# Fitting a helical minibinder to a single-stranded DNA-binding protein

How does a helix get a grip on a surface that mixes charged side chains, exposed backbone and greasy patches? Polar groups need new partners when they lose their water, while hydrophobic ones need a close fit. That is the problem posed by the strands and loops of our target, a single-stranded DNA-binding protein.

Here is the target: MVKRYSHTAIVTIQSCQLVKGEWVAGKPTEIEVAGQYYPSNSGQQLKRNVDGREFIVHGEFSTKARPVENARHIRIDSIALDVDIISWEPFQTHSVIYV

And here is our starting minibinder: SLARKLRIIRSLKRRMRRLIKRAGLSKKNVKQLRKFARRLERKLYKAVKKNASYNDVLREARWAFSDFKQPVRQLKAAEAAASQ

The predicted pose of the binder on its target:
């Protein structure tokens, strides 16, 4: 058992497709992503710049998985996390989903 | 805070217009993309009107642009295939 990546997340991916001349939402798909969730803390707001704009971050999910385009939602049943994703950022050896 | 939320939408509009311009697509497909862009923009204005938080507006704008890139890529591929 790898203690650093002890959480299994369900990440929801949203796509669009062209149907009869109109762009519509496709059926969402879910993928399992192994990693570790770190809440930002009990009393400090973390801020993160995404595309030149500041987001308030409440937690981070570290993973070896590569970012998936259009990932919108993350759920980790073992810790009752069920929230929308701010961003999924790549780094040299891992990636982070910010929430 | 209203002004900041509106600036997010203006930035989204600018980014989508730039993407359309760079794509070099047919007039028909450009019109289709502009129609989709307007729909995405209206969704954002509606969210702001309903007092969505700053984070929510930012997230929705990022999602809108990500959604917008999908049809641009698909139309570029379709036009490239048709020219072969």
């Amino acid at each position: 058992m790898v203690k650093r990546y002890s959480h299994t997340a369900i990440v929801t991916i949203q796509s669009c497709q062209l149907v009869k001349g109109e762009w519509v939402a496709g059926k969402p798909t879910e993928i399992e992503v192994a990693g570790q969730y770190y809440p930002s803390n009990s009393g400090q707001q973390l801020k993160r710049n995404v595309d030149g704009r500041e987001f308030i971050v409440h937690g981070e999910f570290s993973t070896k998985a590569r970012p998936v385009e259009n990932a919108r939602h993350i759920r980790i049943d073992s810790i009752a996390l069920d929230v929308d994703i701010i961003s999924w950022e790549p780094f040299q050896t891992h990636s982070v989903i910010y929430v | 805070s209203l002004a900041r939320k509106l600036r997010i939408i203006r930035s989204l509009k600018r980014r989508m217009r730039r993407l359309i311009k760079r794509a070099g697509l047919s007039k028909k497909n450009v019109k289709q993309l502009r129609k989709f862009a307007r729909r995405l923009e209206r969704k954002l204005y509606k969210a702001v009107k309903k007092n969505a938080s700053y984070n929510d507006v930012l997230r929705e704008a990022r999602w809108a642009f990500s959604d917008f890139k999908q049809p641009v890529r698909q139309l570029k591929a379709a036009e490239a295939a048709a020219s072969q």

Every structure and outcome here is computed, and none is measured.

The binder's third helix makes most of the contact, reaching from the target's Phe55 past its Arg72 to its Trp23. Each variant mutates the best binder so far, which we call the incumbent.

## Alanine in place of Leu75

Against the incumbent, alanine in place of Leu75 likely ties on predicted binding. The leucine rests against the target's Trp23, and alanine gives up that contact, so it appears dispensable here. We keep the starting design.

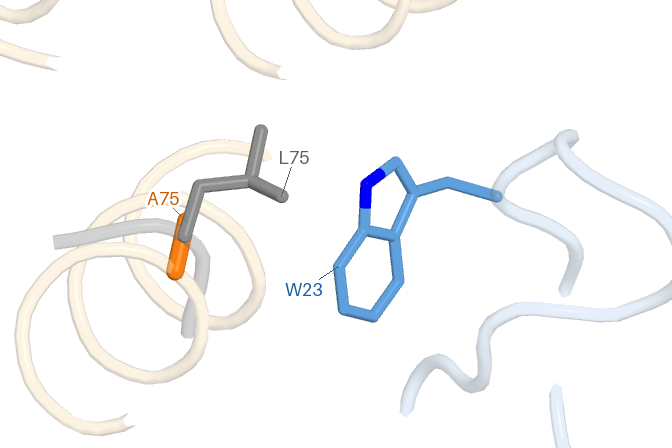
Alanine in place of Leu75 near the target's Trp23, with the old side chain gray, the new one orange and target residues blue. Each close-up shows one of several predicted models, with close polar atoms joined by dashes; the discussion ignores those that don't recur across predictions.

## Glutamate in place of Arg39, methionine in place of Arg59, proline in place of Arg62

For this triple variant, modelled binding probably deteriorates. Arg39 normally hydrogen-bonds to the backbone of target Trp23, Arg59 lies against target Asp84, and Arg62 pairs with target Asp51. The variant cannot be placed reliably on the target. Proline within a helix is a natural suspect, but we cannot separate the mutations.

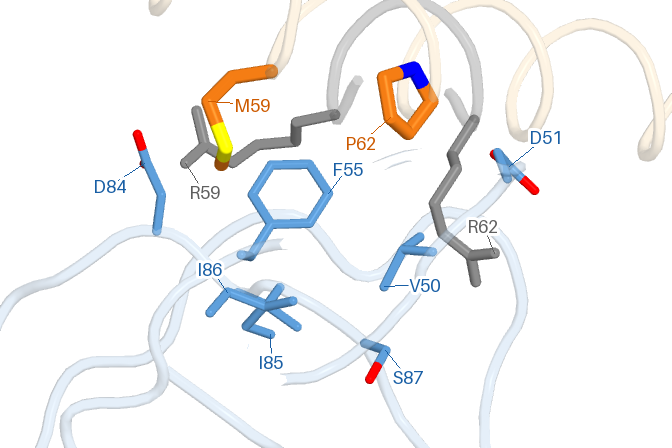
Proline in place of Arg62 and methionine in place of Arg59, near target Asp51, Phe55 and Asp84.

## Lysine in place of Arg39

Lysine in place of Arg39 is expected to leave the binder just as able to bind. The charge stays, while the hydrogen bond to the backbone of target Trp23 fades to a glancing contact. That bond seems optional, and the incumbent stands.

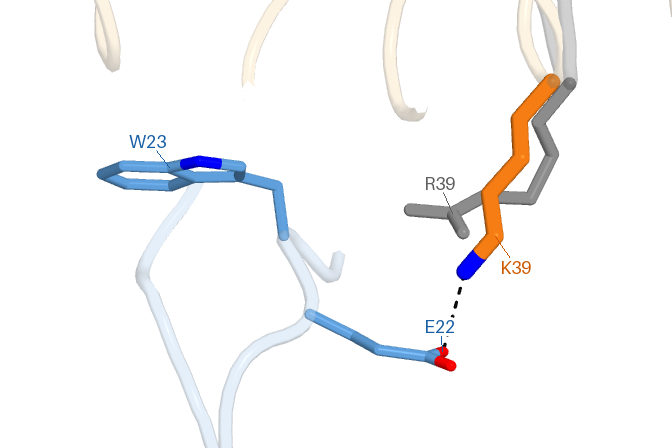
Lysine in place of Arg39, beside target Glu22 and Trp23.

## Asparagine in place of Tyr54

We annotate asparagine in place of Tyr54 as neutral for predicted affinity. The tyrosine only grazes the target's Arg53 and Glu54, and asparagine finds no lasting partner. There is apparently little to lose, and we stay with tyrosine.

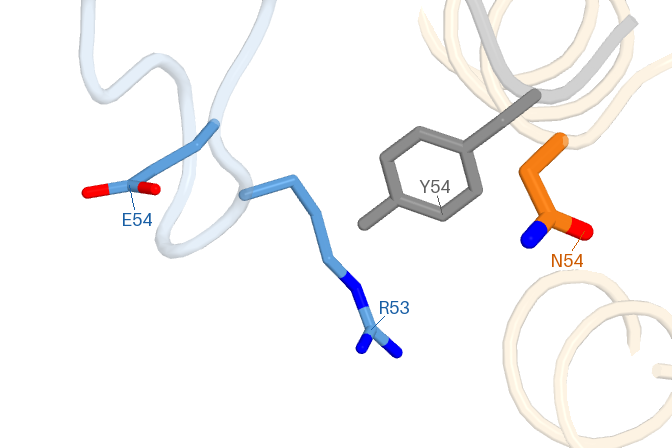
Asparagine in place of Tyr54, beside target Arg53 and Glu54.

## Arginine in place of Tyr54, valine in place of Leu75

This pair likely ties with the incumbent on computed binding. Arginine makes no stable contact, while valine still reaches the target's Trp23, although the binder's Gln74 slips off that ring. Neither mutation is carried forward.

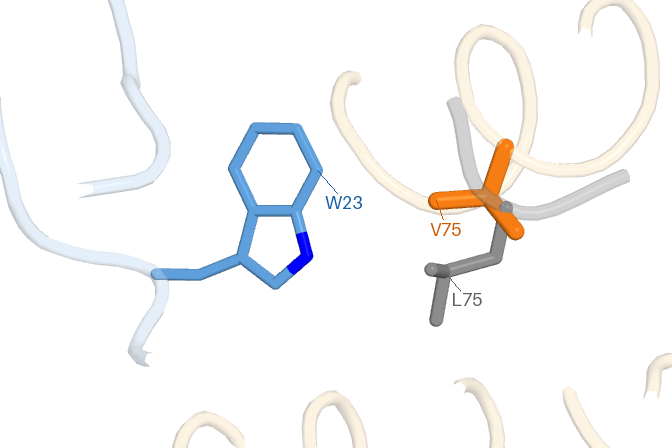
Valine in place of Leu75, beside target Trp23.

## Phenylalanine in place of Leu58, arginine in place of Ala78

For this variant, predicted binding probably improves. Phenylalanine keeps leucine's contacts with the target's Arg53 and Phe55 and extends to its Ile86. Arg78 just brushes target Leu18, where alanine had no partner. Meanwhile the binder's Arg62 leaves target Asp51 for the backbone of target Ala71.

A larger ring filling a hydrophobic patch is a plausible explanation, though neither mutation is tested alone. Both enter the new incumbent.

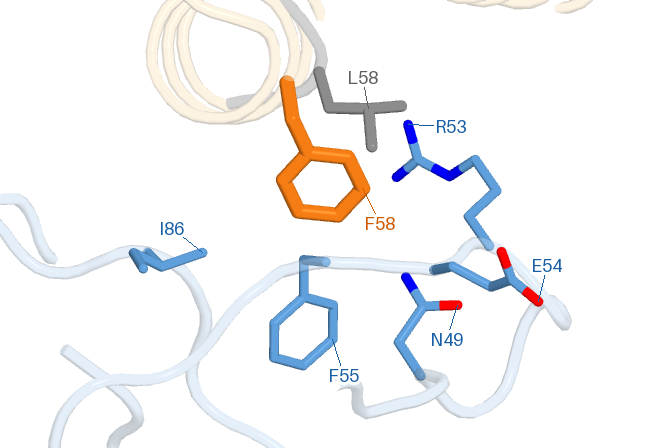
Phenylalanine in place of Leu58, among target Arg53, Phe55 and Ile86.

## Alanine in place of Pro71

Alanine in place of Pro71 is predicted to leave the binder better able to bind. Either residue touches the target's Trp23, but now the binder's Arg39 and Gln74 engage that tryptophan too. Binder Lys35 gains a salt bridge to target Glu22, while binder Arg73 loses one to target Glu69.

Alanine restores the backbone hydrogen-bond donor that proline lacks, so a more regular helix may seat its neighbours better. We carry it forward.

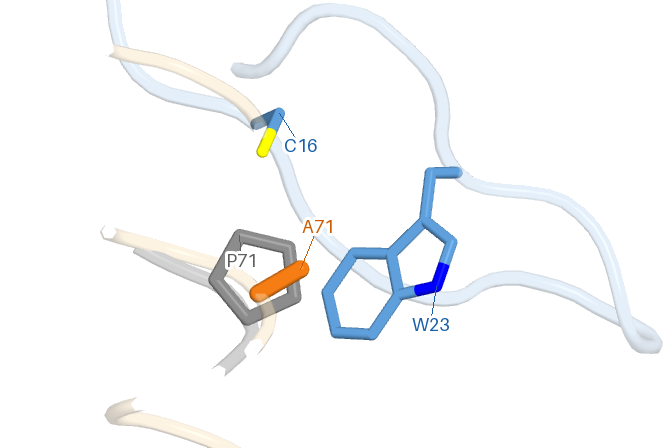
Alanine in place of Pro71, beside target Cys16 and Trp23.

## Tryptophan in place of Phe36, aspartate in place of Trp63, leucine in place of Asp67

The prediction for this trio is strongly affinity-reducing. In the incumbent, Phe36 meets target Trp23, Trp63 covers target Arg72 and Asp84, and Asp67 pairs with that same arginine. No dependable bound arrangement emerges for the variant. Losing both an aromatic surface and a polar partner could be responsible, as could extra bulk at position 36.

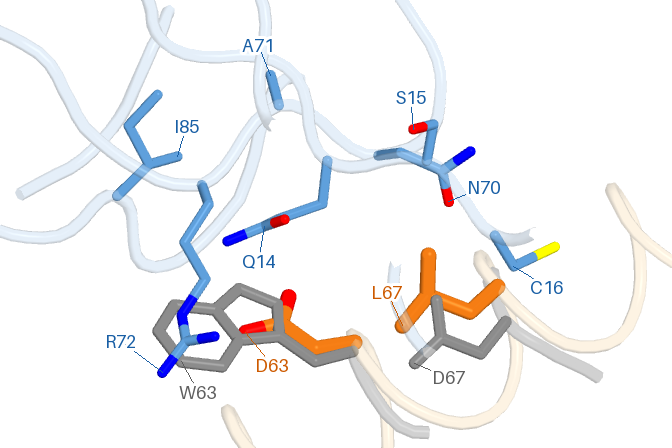
Leucine in place of Asp67 and aspartate in place of Trp63, near target Cys16, Asn70 and Arg72.

## Glutamine in place of Asp67

Against the incumbent, glutamine in place of Asp67 likely ties on modelled binding. It trades the salt bridge with target Arg72 for a hydrogen bond to the backbone of target Gln14. The binder's Glu60 takes over the arginine, which may balance the exchange. The incumbent is unchanged.

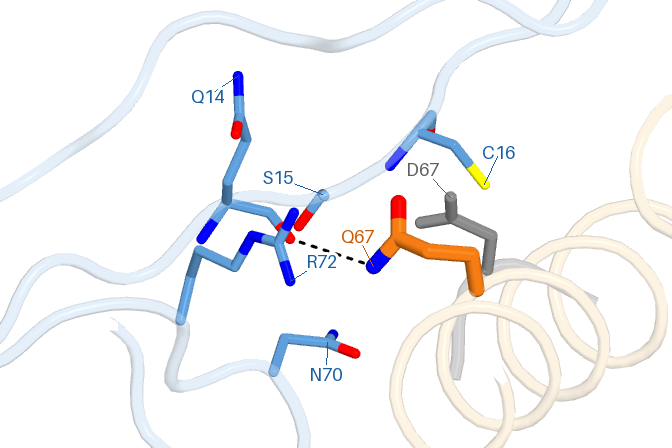
Glutamine in place of Asp67, near target Gln14, Cys16 and Arg72.

## Glutamine in place of Ser11, phenylalanine in place of Leu75

With these mutations, computed binding probably weakens. Glutamine keeps serine's hydrogen bond to target Arg53 and adds packing, while phenylalanine touches target Leu18 as well as Trp23. These added contacts do not explain the loss, and we set the pair aside.

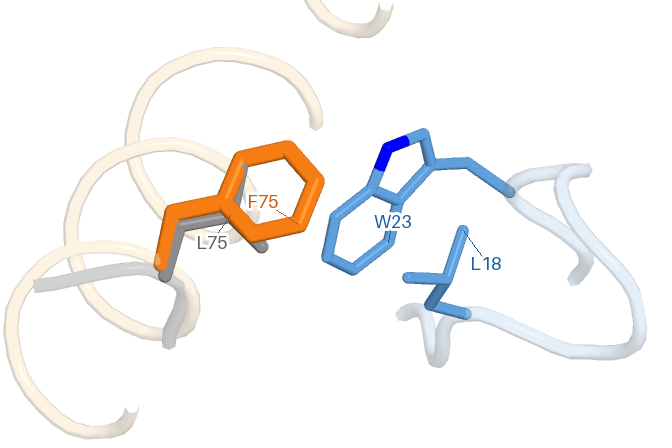
Phenylalanine in place of Leu75, beside target Leu18 and Trp23.

## Phenylalanine in place of Gln32, arginine in place of Phe58, alanine in place of Gln74

This variant is expected to leave the binder far less able to bind. It removes hydrogen bonds from Gln32 to target Gly21 and Trp23, and from Gln74 to target Cys16. It also puts a charge where Phe58 meets the target's hydrophobic Phe55 and Ile86. Any of these could hurt, and the modelled complex is too uncertain to tell us which.

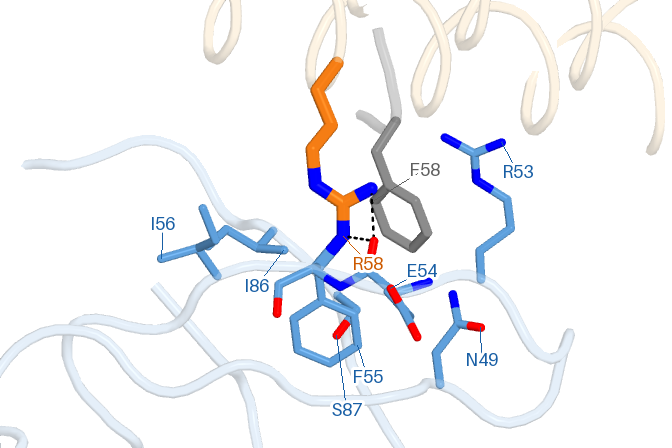
Arginine in place of Phe58, near target Arg53, Phe55 and Ile86.

## Histidine in place of Arg62, glutamate in place of Trp63

We mark this pair as sharply reducing predicted affinity. Arg62 hydrogen-bonds to the target backbone at Ala71 and Ile86, whereas the shorter histidine only leans on target Ser87. Glutamate retains tryptophan's contact with target Arg72 but loses target Asp84, as does the binder's Arg59. Shorter reach and an acid near Asp84 may both contribute.

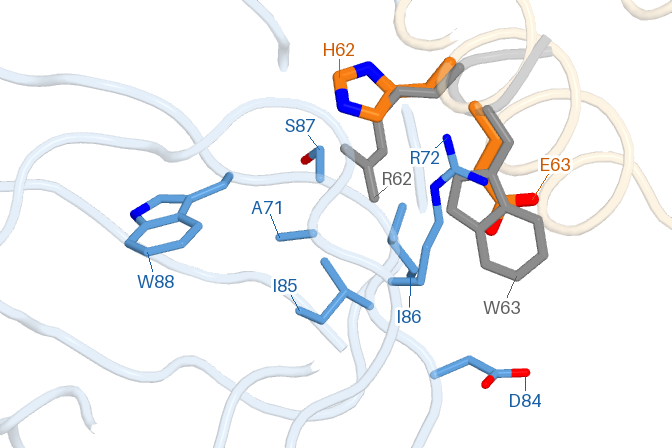
Histidine in place of Arg62 and glutamate in place of Trp63, near target Ala71, Arg72, Asp84 and Ser87.

## Threonine in place of Tyr54, lysine in place of Arg62, methionine in place of Arg78

Against the incumbent, this combination likely loses on predicted binding. By now Tyr54 bonds to the backbone of target Glu54 and Arg78 rests on target Leu18, and neither replacement holds on. Lysine keeps the charge of Arg62 but merely skims target Ile86, suggesting that charge alone cannot replace arginine's hydrogen bonds. The cost may be shared among all three.

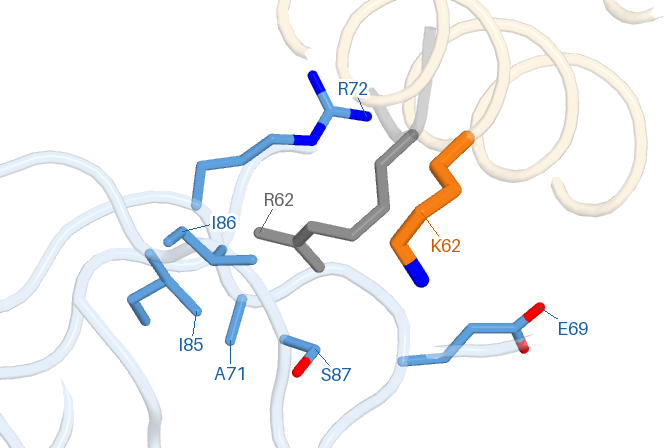
Lysine in place of Arg62, near target Ala71, Ile86 and Ser87.

## Phenylalanine in place of Trp63, glutamine in place of Asp67, glutamate in place of Gln74

For this variant, modelled binding probably improves. Phenylalanine stays on the target's Arg72 and exchanges its Asp84 for its Gln14 and Asn70. Gln67 hydrogen-bonds to target Asn70 and the backbone of target Gln14, leaving Arg72 to the binder's Glu60. Glu74 still touches target Trp23 but drops a bond to target Cys16, and binder Arg62 regains target Asp51.

Remember that Gln67 alone only tied. Perhaps the smaller ring next door lets it settle against Asn70, though we cannot assign the credit. All three join the incumbent.

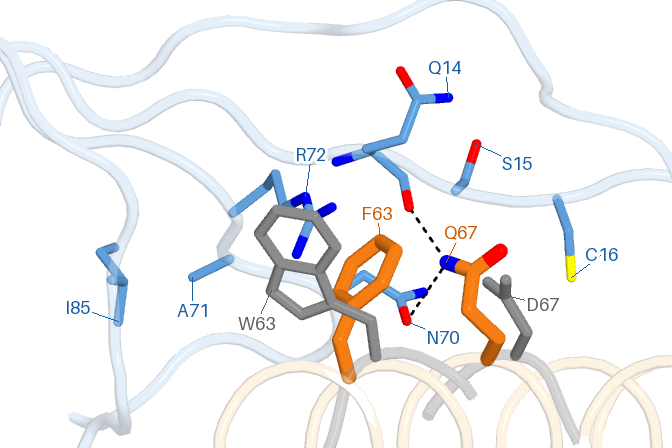
Phenylalanine in place of Trp63 and glutamine in place of Asp67, near target Gln14, Asn70 and Arg72.

## Arginine in place of Lys35

Arginine in place of Lys35 is predicted to leave the binder equally able to bind. Lysine hardly reaches the target's Gly21 and Glu22, while arginine hydrogen-bonds to the first and forms a salt bridge with the second. Binder Arg62 loses target Asp51, however, possibly cancelling the gain. Lysine stays.

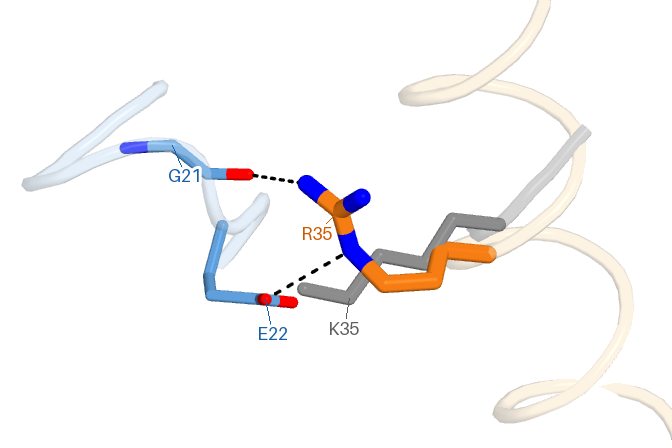
Arginine in place of Lys35, beside target Gly21 and Glu22.

## Methionine in place of Gln67

The computed verdict on methionine in place of Gln67 is strongly affinity-reducing. Methionine preserves the packing against target Cys16, but the hydrogen bonds to target Gln14 and Asn70 disappear. Binder Arg62 also swaps its salt bridges for backbone bonds. Since methionine and glutamine are similar in size, we infer that the polar amide matters here.

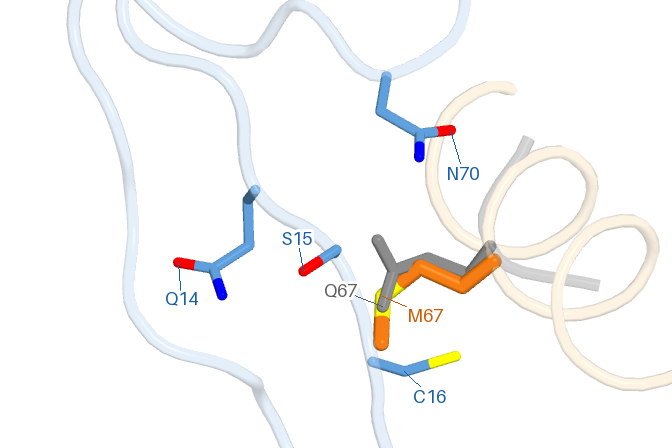
Methionine in place of Gln67, near target Gln14, Cys16 and Asn70.

## Methionine in place of Phe36

Methionine in place of Phe36 likely loses to the incumbent on predicted binding. Both side chains touch the target's Trp23, so the partner is unchanged. A rigid aromatic ring may simply fit the indole better than a flexible chain does, and we keep phenylalanine.

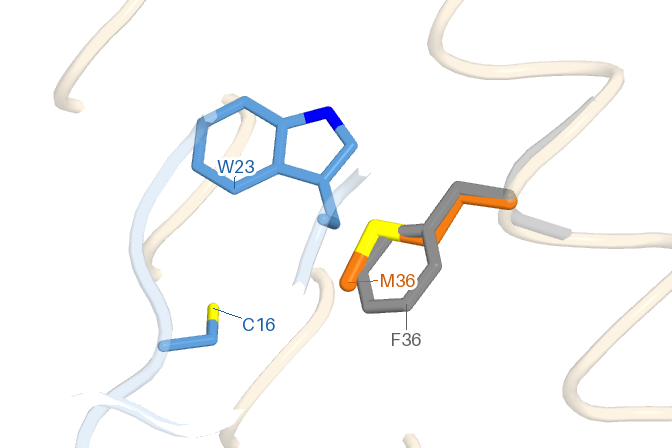
Methionine in place of Phe36, beside target Cys16 and Trp23.

## Aspartate in place of Tyr54, lysine in place of Phe58

For this pair, expected binding probably deteriorates. Aspartate loses tyrosine's hydrogen bond to the backbone of target Glu54. Lysine supplies such a bond and still touches target Phe55, but gives up the ring's contacts with target Val50, Arg53 and Ile86. Lost hydrophobic coverage is a reasonable guess at the cause, and neither mutation is kept.

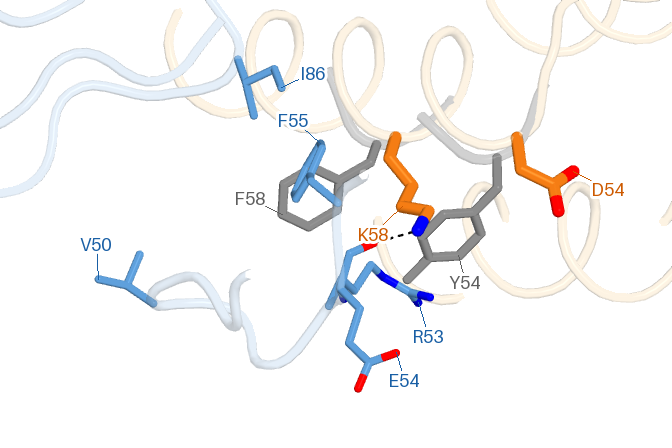
Lysine in place of Phe58 and aspartate in place of Tyr54, near target Val50, Glu54, Phe55 and Ile86.

## What this target wants from a binder

Our best design overall is this: SLARKLRIIRSLKRRMRRLIKRAGLSKKNVKQLRKFARRLERKLYKAVKKNASYNDVFREARFAFSQFKQAVRELKAREAAASQ

It differs from the start by Phe58, Phe63, Gln67, Ala71, Glu74 and Arg78. It is predicted to bind far better, with a confidently modelled interface.

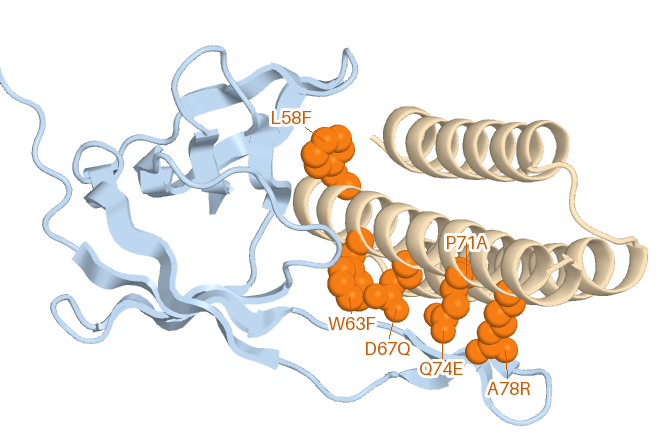
The final complex, with the target pale blue, the binder pale orange and side chains that differ from the start as orange spheres.

The predictions favor aromatic anchors with polar groups between them. On the binder, that means phenylalanine at 58 against target Phe55 and Ile86, phenylalanine at 36 against target Trp23, and a ring at 63 against target Arg72. Between these, they favor arginine at 62, which can reach target acids or backbone, and glutamine at 67 to bond with target Gln14 and Asn70. At 71, they prefer helix-friendly alanine to proline. Single mutations support the choices at 36, 67 and 71, while those at 58, 62 and 63 rest on combined changes.

Binder positions 35, 39, 54 and 75 each tolerate some substitution, and extra contacts there bring no assured gain. What the predictions advise against is charge at 58 or 63, a shorter side chain at 62, a hydrophobic one at 67, and proline in the helix that carries the interface.